Scientist: What surface does this antibody Fv cover on its target, an HxlR family transcriptional regulator from Actinomycetes?

The target sequence is MSNFDVFLSDCPARTTLGLIGNTWVAVVLVALGEQPRRYTALQARIGGISKKMLTQTLRDLERHGLVARPADHRYHLTELGRSLLDPIGALVRWAEEHTDELLDAQSVAR

The starting Fv is VH: EVQLVQSGGGLVKPGGSLRLSCAASGIYFSKSAMSWVRQAPGKGLEWVSVIDSDGNTEYADSVKGRFTISRDNSKNTLYLQMNSLRAEDTAVYYCARLKPPILPQRIFGYWGQGTLVTVSS VL: DIQMTQSPSSLSASVGDRVTITCRASQSVDGALNWYQQKPGKAPKLLIYAVYLLQSGVPSRFSGSGSETEFTLTISSLHPDDFATYYCQQGNPSSPITFGQGTKVEIK

Folding the sequences together gives this model.
Amino acid sequence: MSNFDVFLSDCPARTTLGLIGNTWVAVVLVALGEQPRRYTALQARIGGISKKMLTQTLRDLERHGLVARPADHRYHLTELGRSLLDPIGALVRWAEEHTDELLDAQSVAR
Amino acid sequence: EVQLVQSGGGLVKPGGSLRLSCAASGIYFSKSAMSWVRQAPGKGLEWVSVIDSDGNTEYADSVKGRFTISRDNSKNTLYLQMNSLRAEDTAVYYCARLKPPILPQRIFGYWGQGTLVTVSS
Amino acid sequence: DIQMTQSPSSLSASVGDRVTITCRASQSVDGALNWYQQKPGKAPKLLIYAVYLLQSGVPSRFSGSGSETEFTLTISSLHPDDFATYYCQQGNPSSPITFGQGTKVEIK
């Protein structure tokens, strides 16, 4: 908390931008865009994601109404979640072209 | 600009050998998975071989033991050594760069112009 | 190994038509389904990957859908530039890479 600490209400646009800043959000959205998946199938499809991180990411996506889990236990994109795939696809294309540079930057920043 | 410039094709007799080359520019070659895909005249696409950034290789059953994929990261060049060539190896050979995947899968993102290999008496 | 079968093998259509090409896998490809366009004498060009993601520079009239073993490439309104052969391809890392046999889209 800072000297200008104010109780802020939710800002929907700021919340959406915060989601995009989470790398695993894009990965989960793309995997669910391919097909609905049970939790274990989703973890296997993504690879390299911890259960803690996947659970956290799915909770965040469900909280924002982007992902749902109906009675068949498969996570799927809601209509709102599907609408996010276009801007996410642009980010995914960029990331796929620059993955090594991104990882190098993370290592240097330590 | 990504460019995959191929060379080394031509006419060869059955039982002969040929080496194809693919010079890459505009990509992070040492971190790229690379592949060869061929297309016989009038036919569809057939995967031949892949090499990942660590040098691990995989081959289609039709070429195992006869073809060797290799790479030279200092020259940004992919190679296909083809030995014991047969008439059914006649095809246009494409080199391709796999997209670096955000999800595990193999996607042919960029393709070379193709090089014709003709195996004929 | 995963066999990929496209239908139809060829079709004739007019500019402006909606065109649908299907691709069936012999077993689940786990979302690793890609589509390519090839014109005579040219290298293939990636159109769609991960079932539905458009590659950079691909017009929005192209779309992909499907799941598990059945997939569809749709061209919502055919353009003169779209007369070509289309291939599906599965890229599941657990299997050898395989392509469908191709679908030729011809002018009516």

Colleague: A mostly helical patch. V27, V30, A31, I46, L85 and V92 offer hydrophobic surface, alongside acidic E34, E96, E97 and D100 and basic R37, R45, R74 and R93. Numbering is sequential along each chain; antibody residues are labelled heavy or light, and the rest are the target's. Every structure and every gain, loss or tie here is computed, not measured.

Scientist: With the starting design as the reference, how does heavy Y28->F + heavy Y110->S + light L53->I + light L54->M fare?

Colleague: It ranks lower. In the reference, heavy Y28 rests against D100 and light L54 makes a backbone hydrogen bond with R93, while the other two only graze the target. The candidate has no reliable pose, so the cause is unclear.

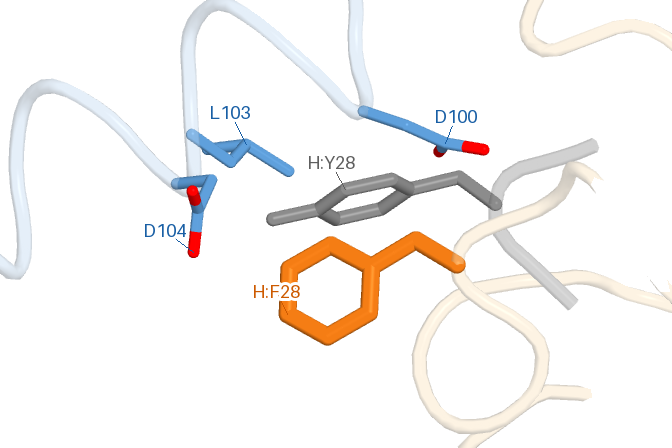
Heavy Y28->F near D100, L103 and D104, with the old side chain gray, the new one orange and target residues blue. Here and below, any dashes link polar atoms that lie close in one sampled model; the text counts only contacts that most of the models share.

Scientist: And heavy P101->H + light D30->E + light Y49->H + light V51->N?

Colleague: Predicted binding is weaker, and the placement is uncertain. Light D30 normally forms a salt bridge with R37, light Y49 hydrogen-bonds to E96, and light V51 lies against E34. Glutamate keeps the charge but reaches farther, which might matter, though no edit is isolated.

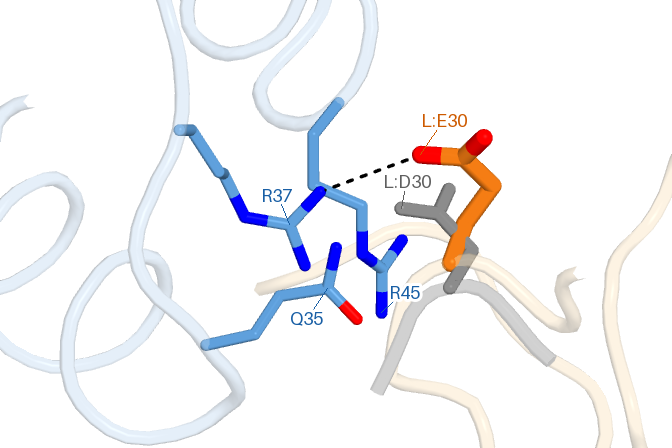
Light D30->E beside Q35, R37 and R45.

Scientist: What about heavy Y28->F alone?

Colleague: Predicted binding is essentially unchanged, so the reference stays. The ring still meets D100, adding a backbone hydrogen bond there and contact with target L103. The tyrosine hydroxyl appears dispensable.

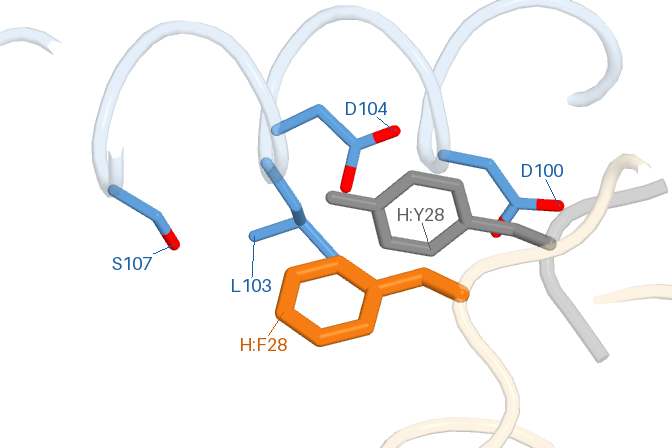
Heavy Y28->F with D100, L103, D104 and S107.

Scientist: Heavy L103->F + light D30->P?

Colleague: Predicted affinity falls sharply, with no trustworthy pose. Heavy L103, in CDR-H3, nestles among V30, A31, R45 and I46, where a ring may be too bulky. Proline at light 30 removes both the charge and the backbone NH from a residue that bonds with R37 and R45.

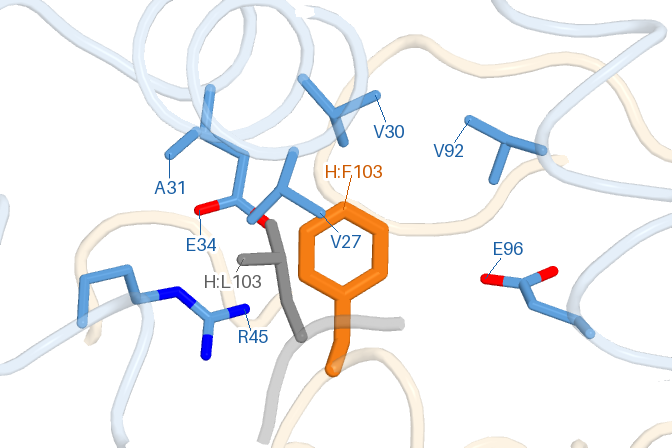
Heavy L103->F, laid onto the earlier pose, near V30, A31 and R45.

Scientist: Suppose it is heavy L103->F + light Y49->D?

Colleague: That ranks far lower, again without a dependable pose. Aspartate would put a negative charge where tyrosine meets acidic E96. The phenylalanine shared with the previous candidate is suspect too, but never appears alone.

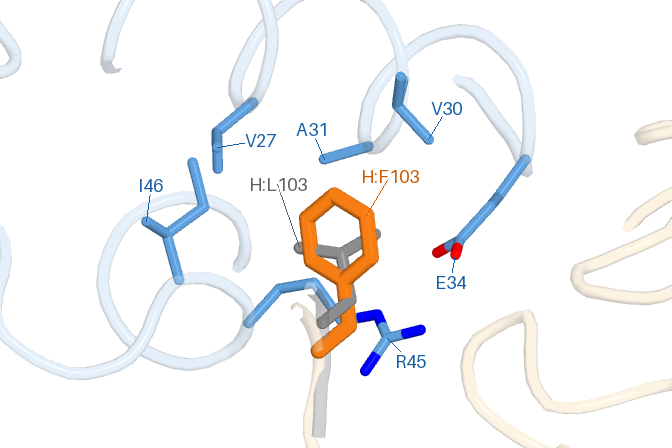
Heavy L103->F among V30, A31, R45 and I46.

Scientist: How about heavy P100->M + light Y52->W?

Colleague: Predicted binding is stronger, and this becomes the reference. Methionine settles against T99, which proline only brushed. In CDR-L2, tyrosine covered G33, E34 and L85 and hydrogen-bonded to the V30 backbone; tryptophan spreads over V30, G33, L85 and G89. Glycines leave room on a helix face, plausibly suiting a broad ring, though either edit could supply the gain.

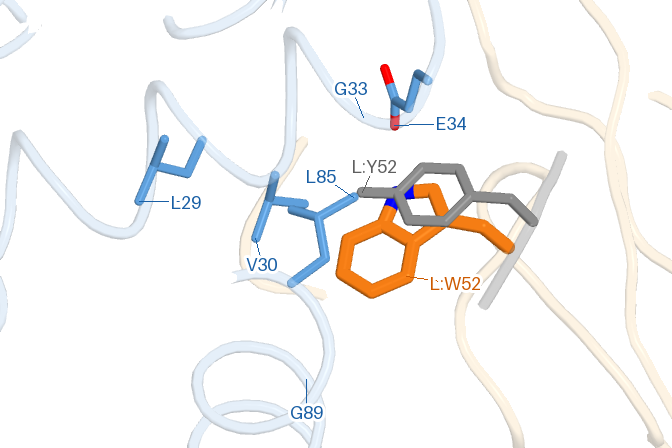
Light Y52->W with V30, G33, L85 and G89.

Scientist: What does light D30->Q + light V51->R do?

Colleague: Predicted binding is greatly reduced, and no convincing pose emerges. Neutral glutamine cannot keep the salt bridge to R37. Arginine might pair with E34, but it is much larger than valine and brings positive charge toward the target's arginines.

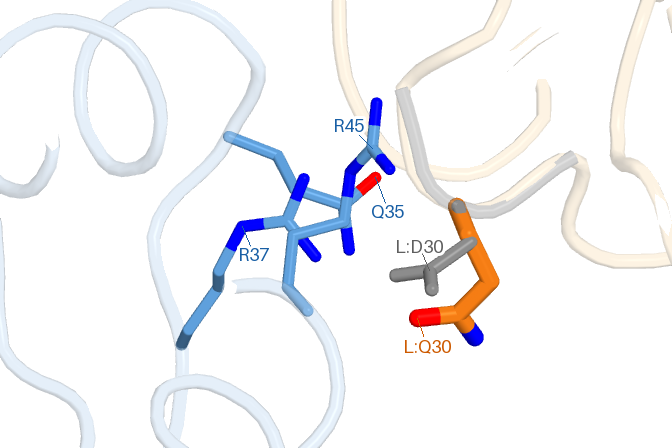
Light D30->Q near Q35, R37 and R45.

Scientist: And heavy L103->V + heavy P104->G + light D30->S + light L54->G?

Colleague: The combination is computed to be highly unfavorable and cannot be placed reliably. Valine may underfill the leucine's hydrophobic site, and serine gives up the charge facing R37. The glycines could loosen backbones that hydrogen-bond to R45 and R93.

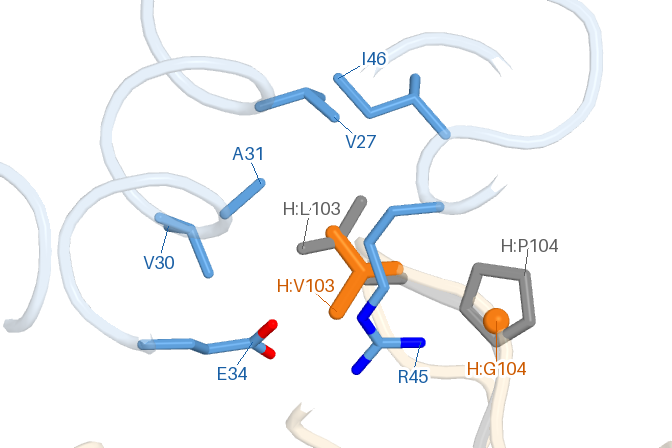
Heavy L103->V + heavy P104->G near V30, A31, R45 and I46.

Scientist: What of heavy Y28->F + heavy K99->H + heavy P101->S + light L54->D?

Colleague: Predicted affinity rises, giving a new reference. Light D54 keeps the backbone bond to R93 and adds a salt bridge, a natural match for arginine. Heavy H99 trades lysine's salt bridge with E96 for a hydrogen bond and packing, while heavy S101, like the proline, hardly reaches E96. Heavy F28 extends its packing to D100 and D104. Nearby, heavy I102 gains contact with E96, and heavy P104 with I46. The credit cannot be divided.

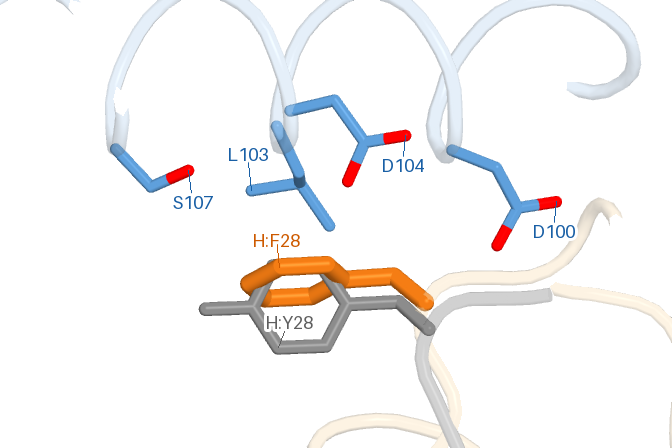
Heavy Y28->F against D100, L103, D104 and S107.

Scientist: Light Y49->V by itself?

Colleague: It ranks higher and is carried forward. This framework tyrosine packed against E96 and hydrogen-bonded to it, whereas valine makes no lasting target contact. Light S56 also loses its packing against R93. The contacts don't explain the gain.

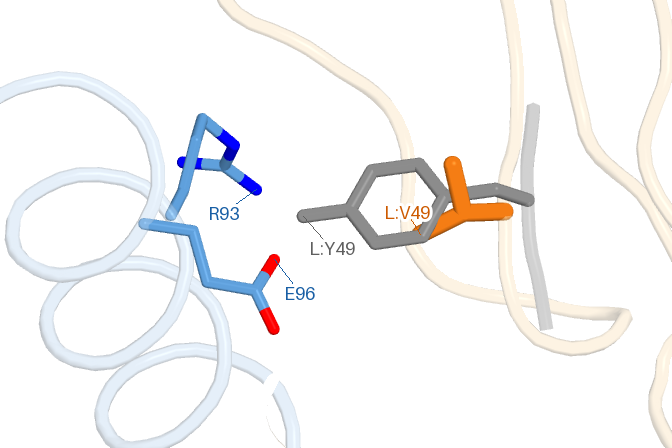
Light Y49->V near R93 and E96.

Scientist: How does heavy S53->A + heavy M100->P + heavy S101->G + light W52->Y compare?

Colleague: Predicted binding is much weaker. Both rings hydrogen-bond to the V30 backbone, but tyrosine loses tryptophan's packing on V30 and G89, and light L53 loses G89 too. The heavy edits scarcely alter contacts: position 53 stays clear, 100 still meets T99, and 101 skims E96. That suggests the larger ring matters, without isolating it.

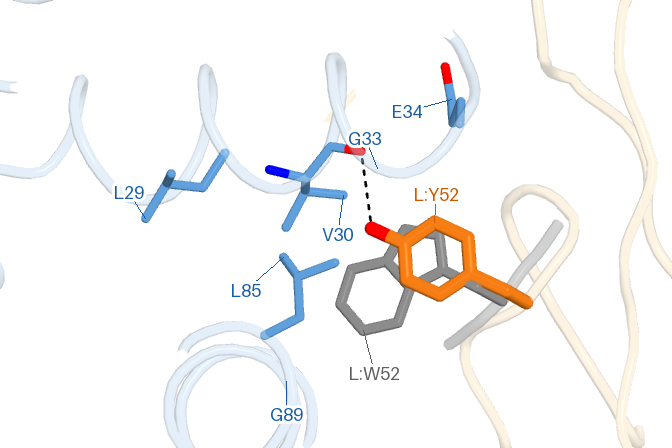
Light W52->Y with V30, G33, L85 and G89.

Scientist: Heavy R97->L + light S56->Q?

Colleague: Predicted affinity falls steeply. Leucine forfeits arginine's salt bridge with D100, and glutamine loses serine's hydrogen bonds to E97, merely grazing R93. Heavy I27 and heavy K31 also lose their contacts with D100 and target L103. These acidic residues seem to need well-placed polar partners.

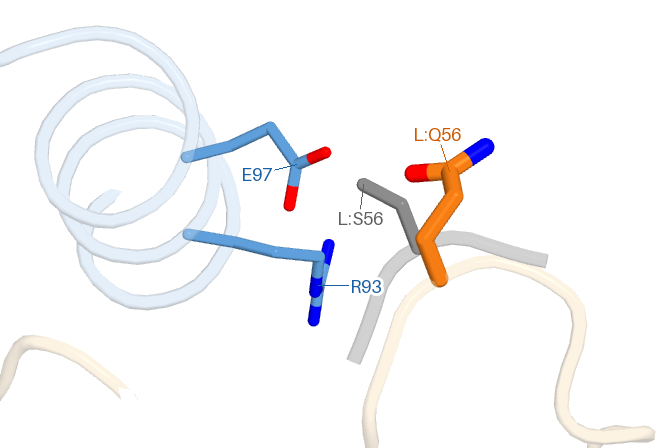
Light S56->Q beside R93 and E97.

Scientist: What happens with heavy R97->Q + heavy P104->F + light A50->M + light W52->Y?

Colleague: It ranks far below the reference, with no credible pose. The edits remove the charge facing D100, shrink the ring over G89, and add bulk where proline meets I46 and alanine meets E34. Any could contribute.

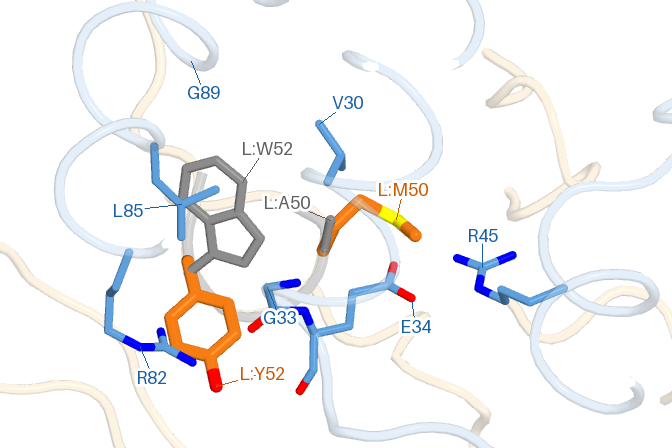
Light W52->Y + light A50->M, laid onto the earlier pose, near V30, G33, E34 and G89.

Scientist: And heavy S101->D + heavy Y110->F?

Colleague: Predicted binding is sharply reduced. Aspartate sits close to E96, so repulsion between like charges is a likely cause. Heavy 110 also loses its faint contact with E97, and light E68 its backbone bond to Q35.

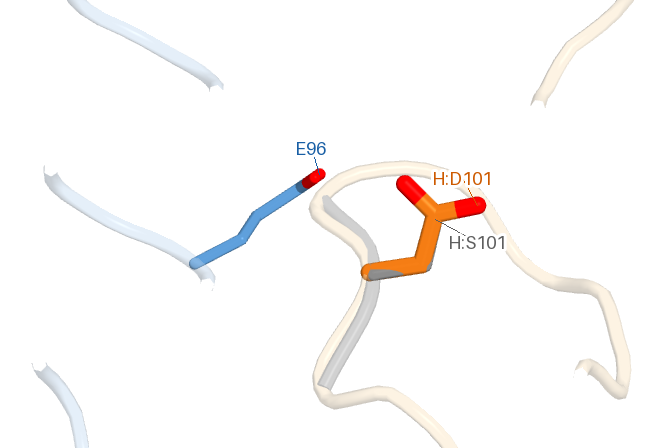
Heavy S101->D next to E96.

Scientist: What about heavy I27->H?

Colleague: The edit is computed to be unfavorable. Isoleucine lies against D100; histidine instead packs and hydrogen-bonds with D104. Meanwhile heavy F28 loses its backbone bond to D100, and heavy K31 its contact with target L103. The new bond apparently doesn't repay the disturbance to CDR-H1.

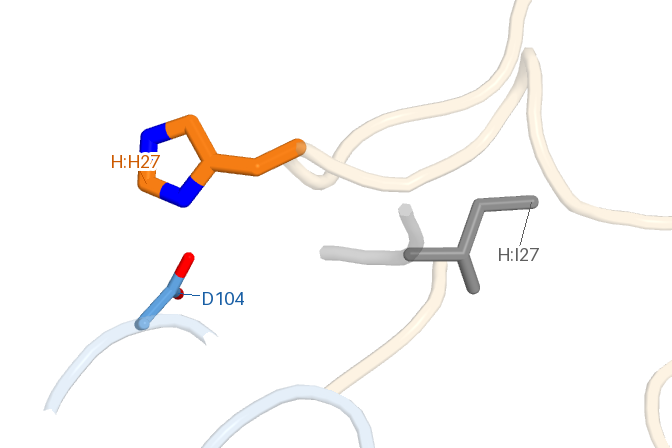
Heavy I27->H near D104, with the old binder laid onto the new pose.

Scientist: Heavy P104->G + heavy Y110->E?

Colleague: Predicted affinity falls a long way, and the pose is unresolved. Glycine may relax the backbone that bonds to R45 and removes the ring touching I46, while glutamate brings negative charge near E97.

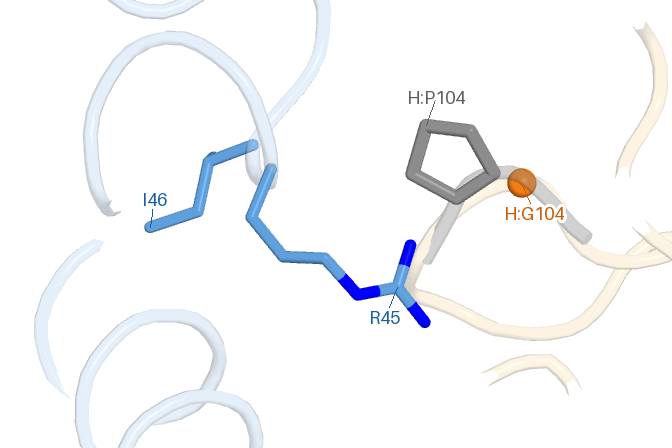
Heavy P104->G beside R45 and I46.

Scientist: How does heavy L103->Y + heavy P104->V + light L53->T + light D54->E do?

Colleague: It ranks much lower and lacks a reliable pose. Tyrosine may crowd the site around V30 and A31, and valine lacks proline's rigidity. Threonine is smaller and more polar against G89, and glutamate lengthens the side chain paired with R93. Their effects cannot be separated.

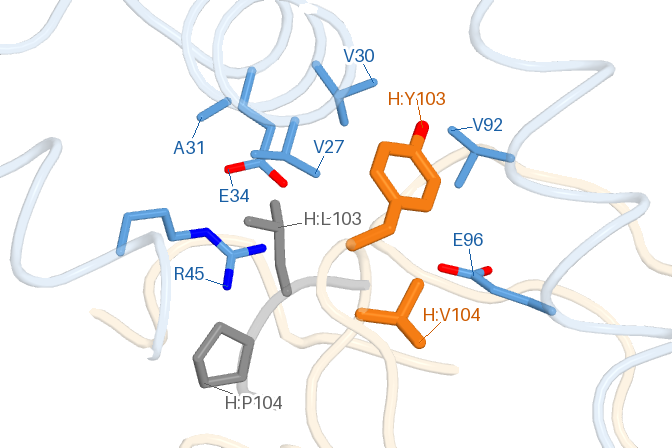
Heavy L103->Y + heavy P104->V near V30, A31 and R45.

Scientist: Which design is best overall?

Colleague: The reference carrying heavy Y28->F + heavy K99->H + heavy P100->M + heavy P101->S + light Y49->V + light Y52->W + light L54->D. Its predicted binding is far stronger than the start's, with moderate confidence in the interface.

Its sequence is VH: EVQLVQSGGGLVKPGGSLRLSCAASGIFFSKSAMSWVRQAPGKGLEWVSVIDSDGNTEYADSVKGRFTISRDNSKNTLYLQMNSLRAEDTAVYYCARLHMSILPQRIFGYWGQGTLVTVSS VL: DIQMTQSPSSLSASVGDRVTITCRASQSVDGALNWYQQKPGKAPKLLIVAVWLDQSGVPSRFSGSGSETEFTLTISSLHPDDFATYYCQQGNPSSPITFGQGTKVEIK

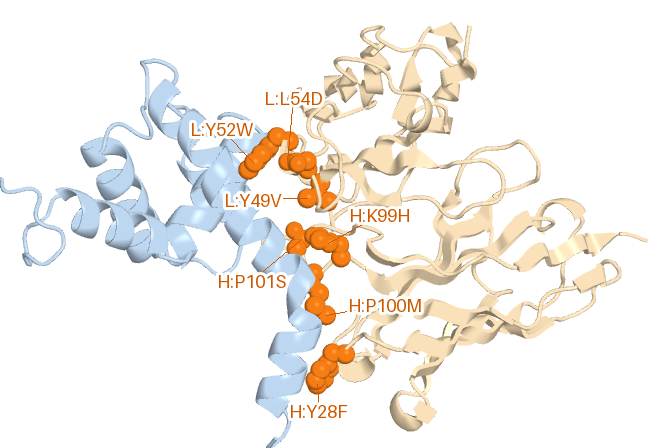
The final complex, target pale blue and binder pale orange, with side chains that differ from the start as orange spheres.

Scientist: So what does this target want from a binder?

Colleague: The predictions favor a hydrophobic center: heavy I102 against V27, V30 and V92, heavy L103 and heavy P104 by R45 and I46, and broad light W52 across G33, L85 and G89. Around it they favor complementary charges, with light D30 at R37, light D54 at R93, light E68 at R74 and heavy R97 at D100. Heavy H99 and light S56 supply hydrogen bonds to E96 and E97. Heavy I27 and heavy F28 provide packing near D100, and valine is preferred to tyrosine at light 49.

They disfavor histidine at heavy 27, added acids near E96 or E97, resizing heavy L103, replacing heavy P104, and giving up the salt bridges to R37 or D100. Most of those warnings rest on combined edits, so they are less certain for any one position.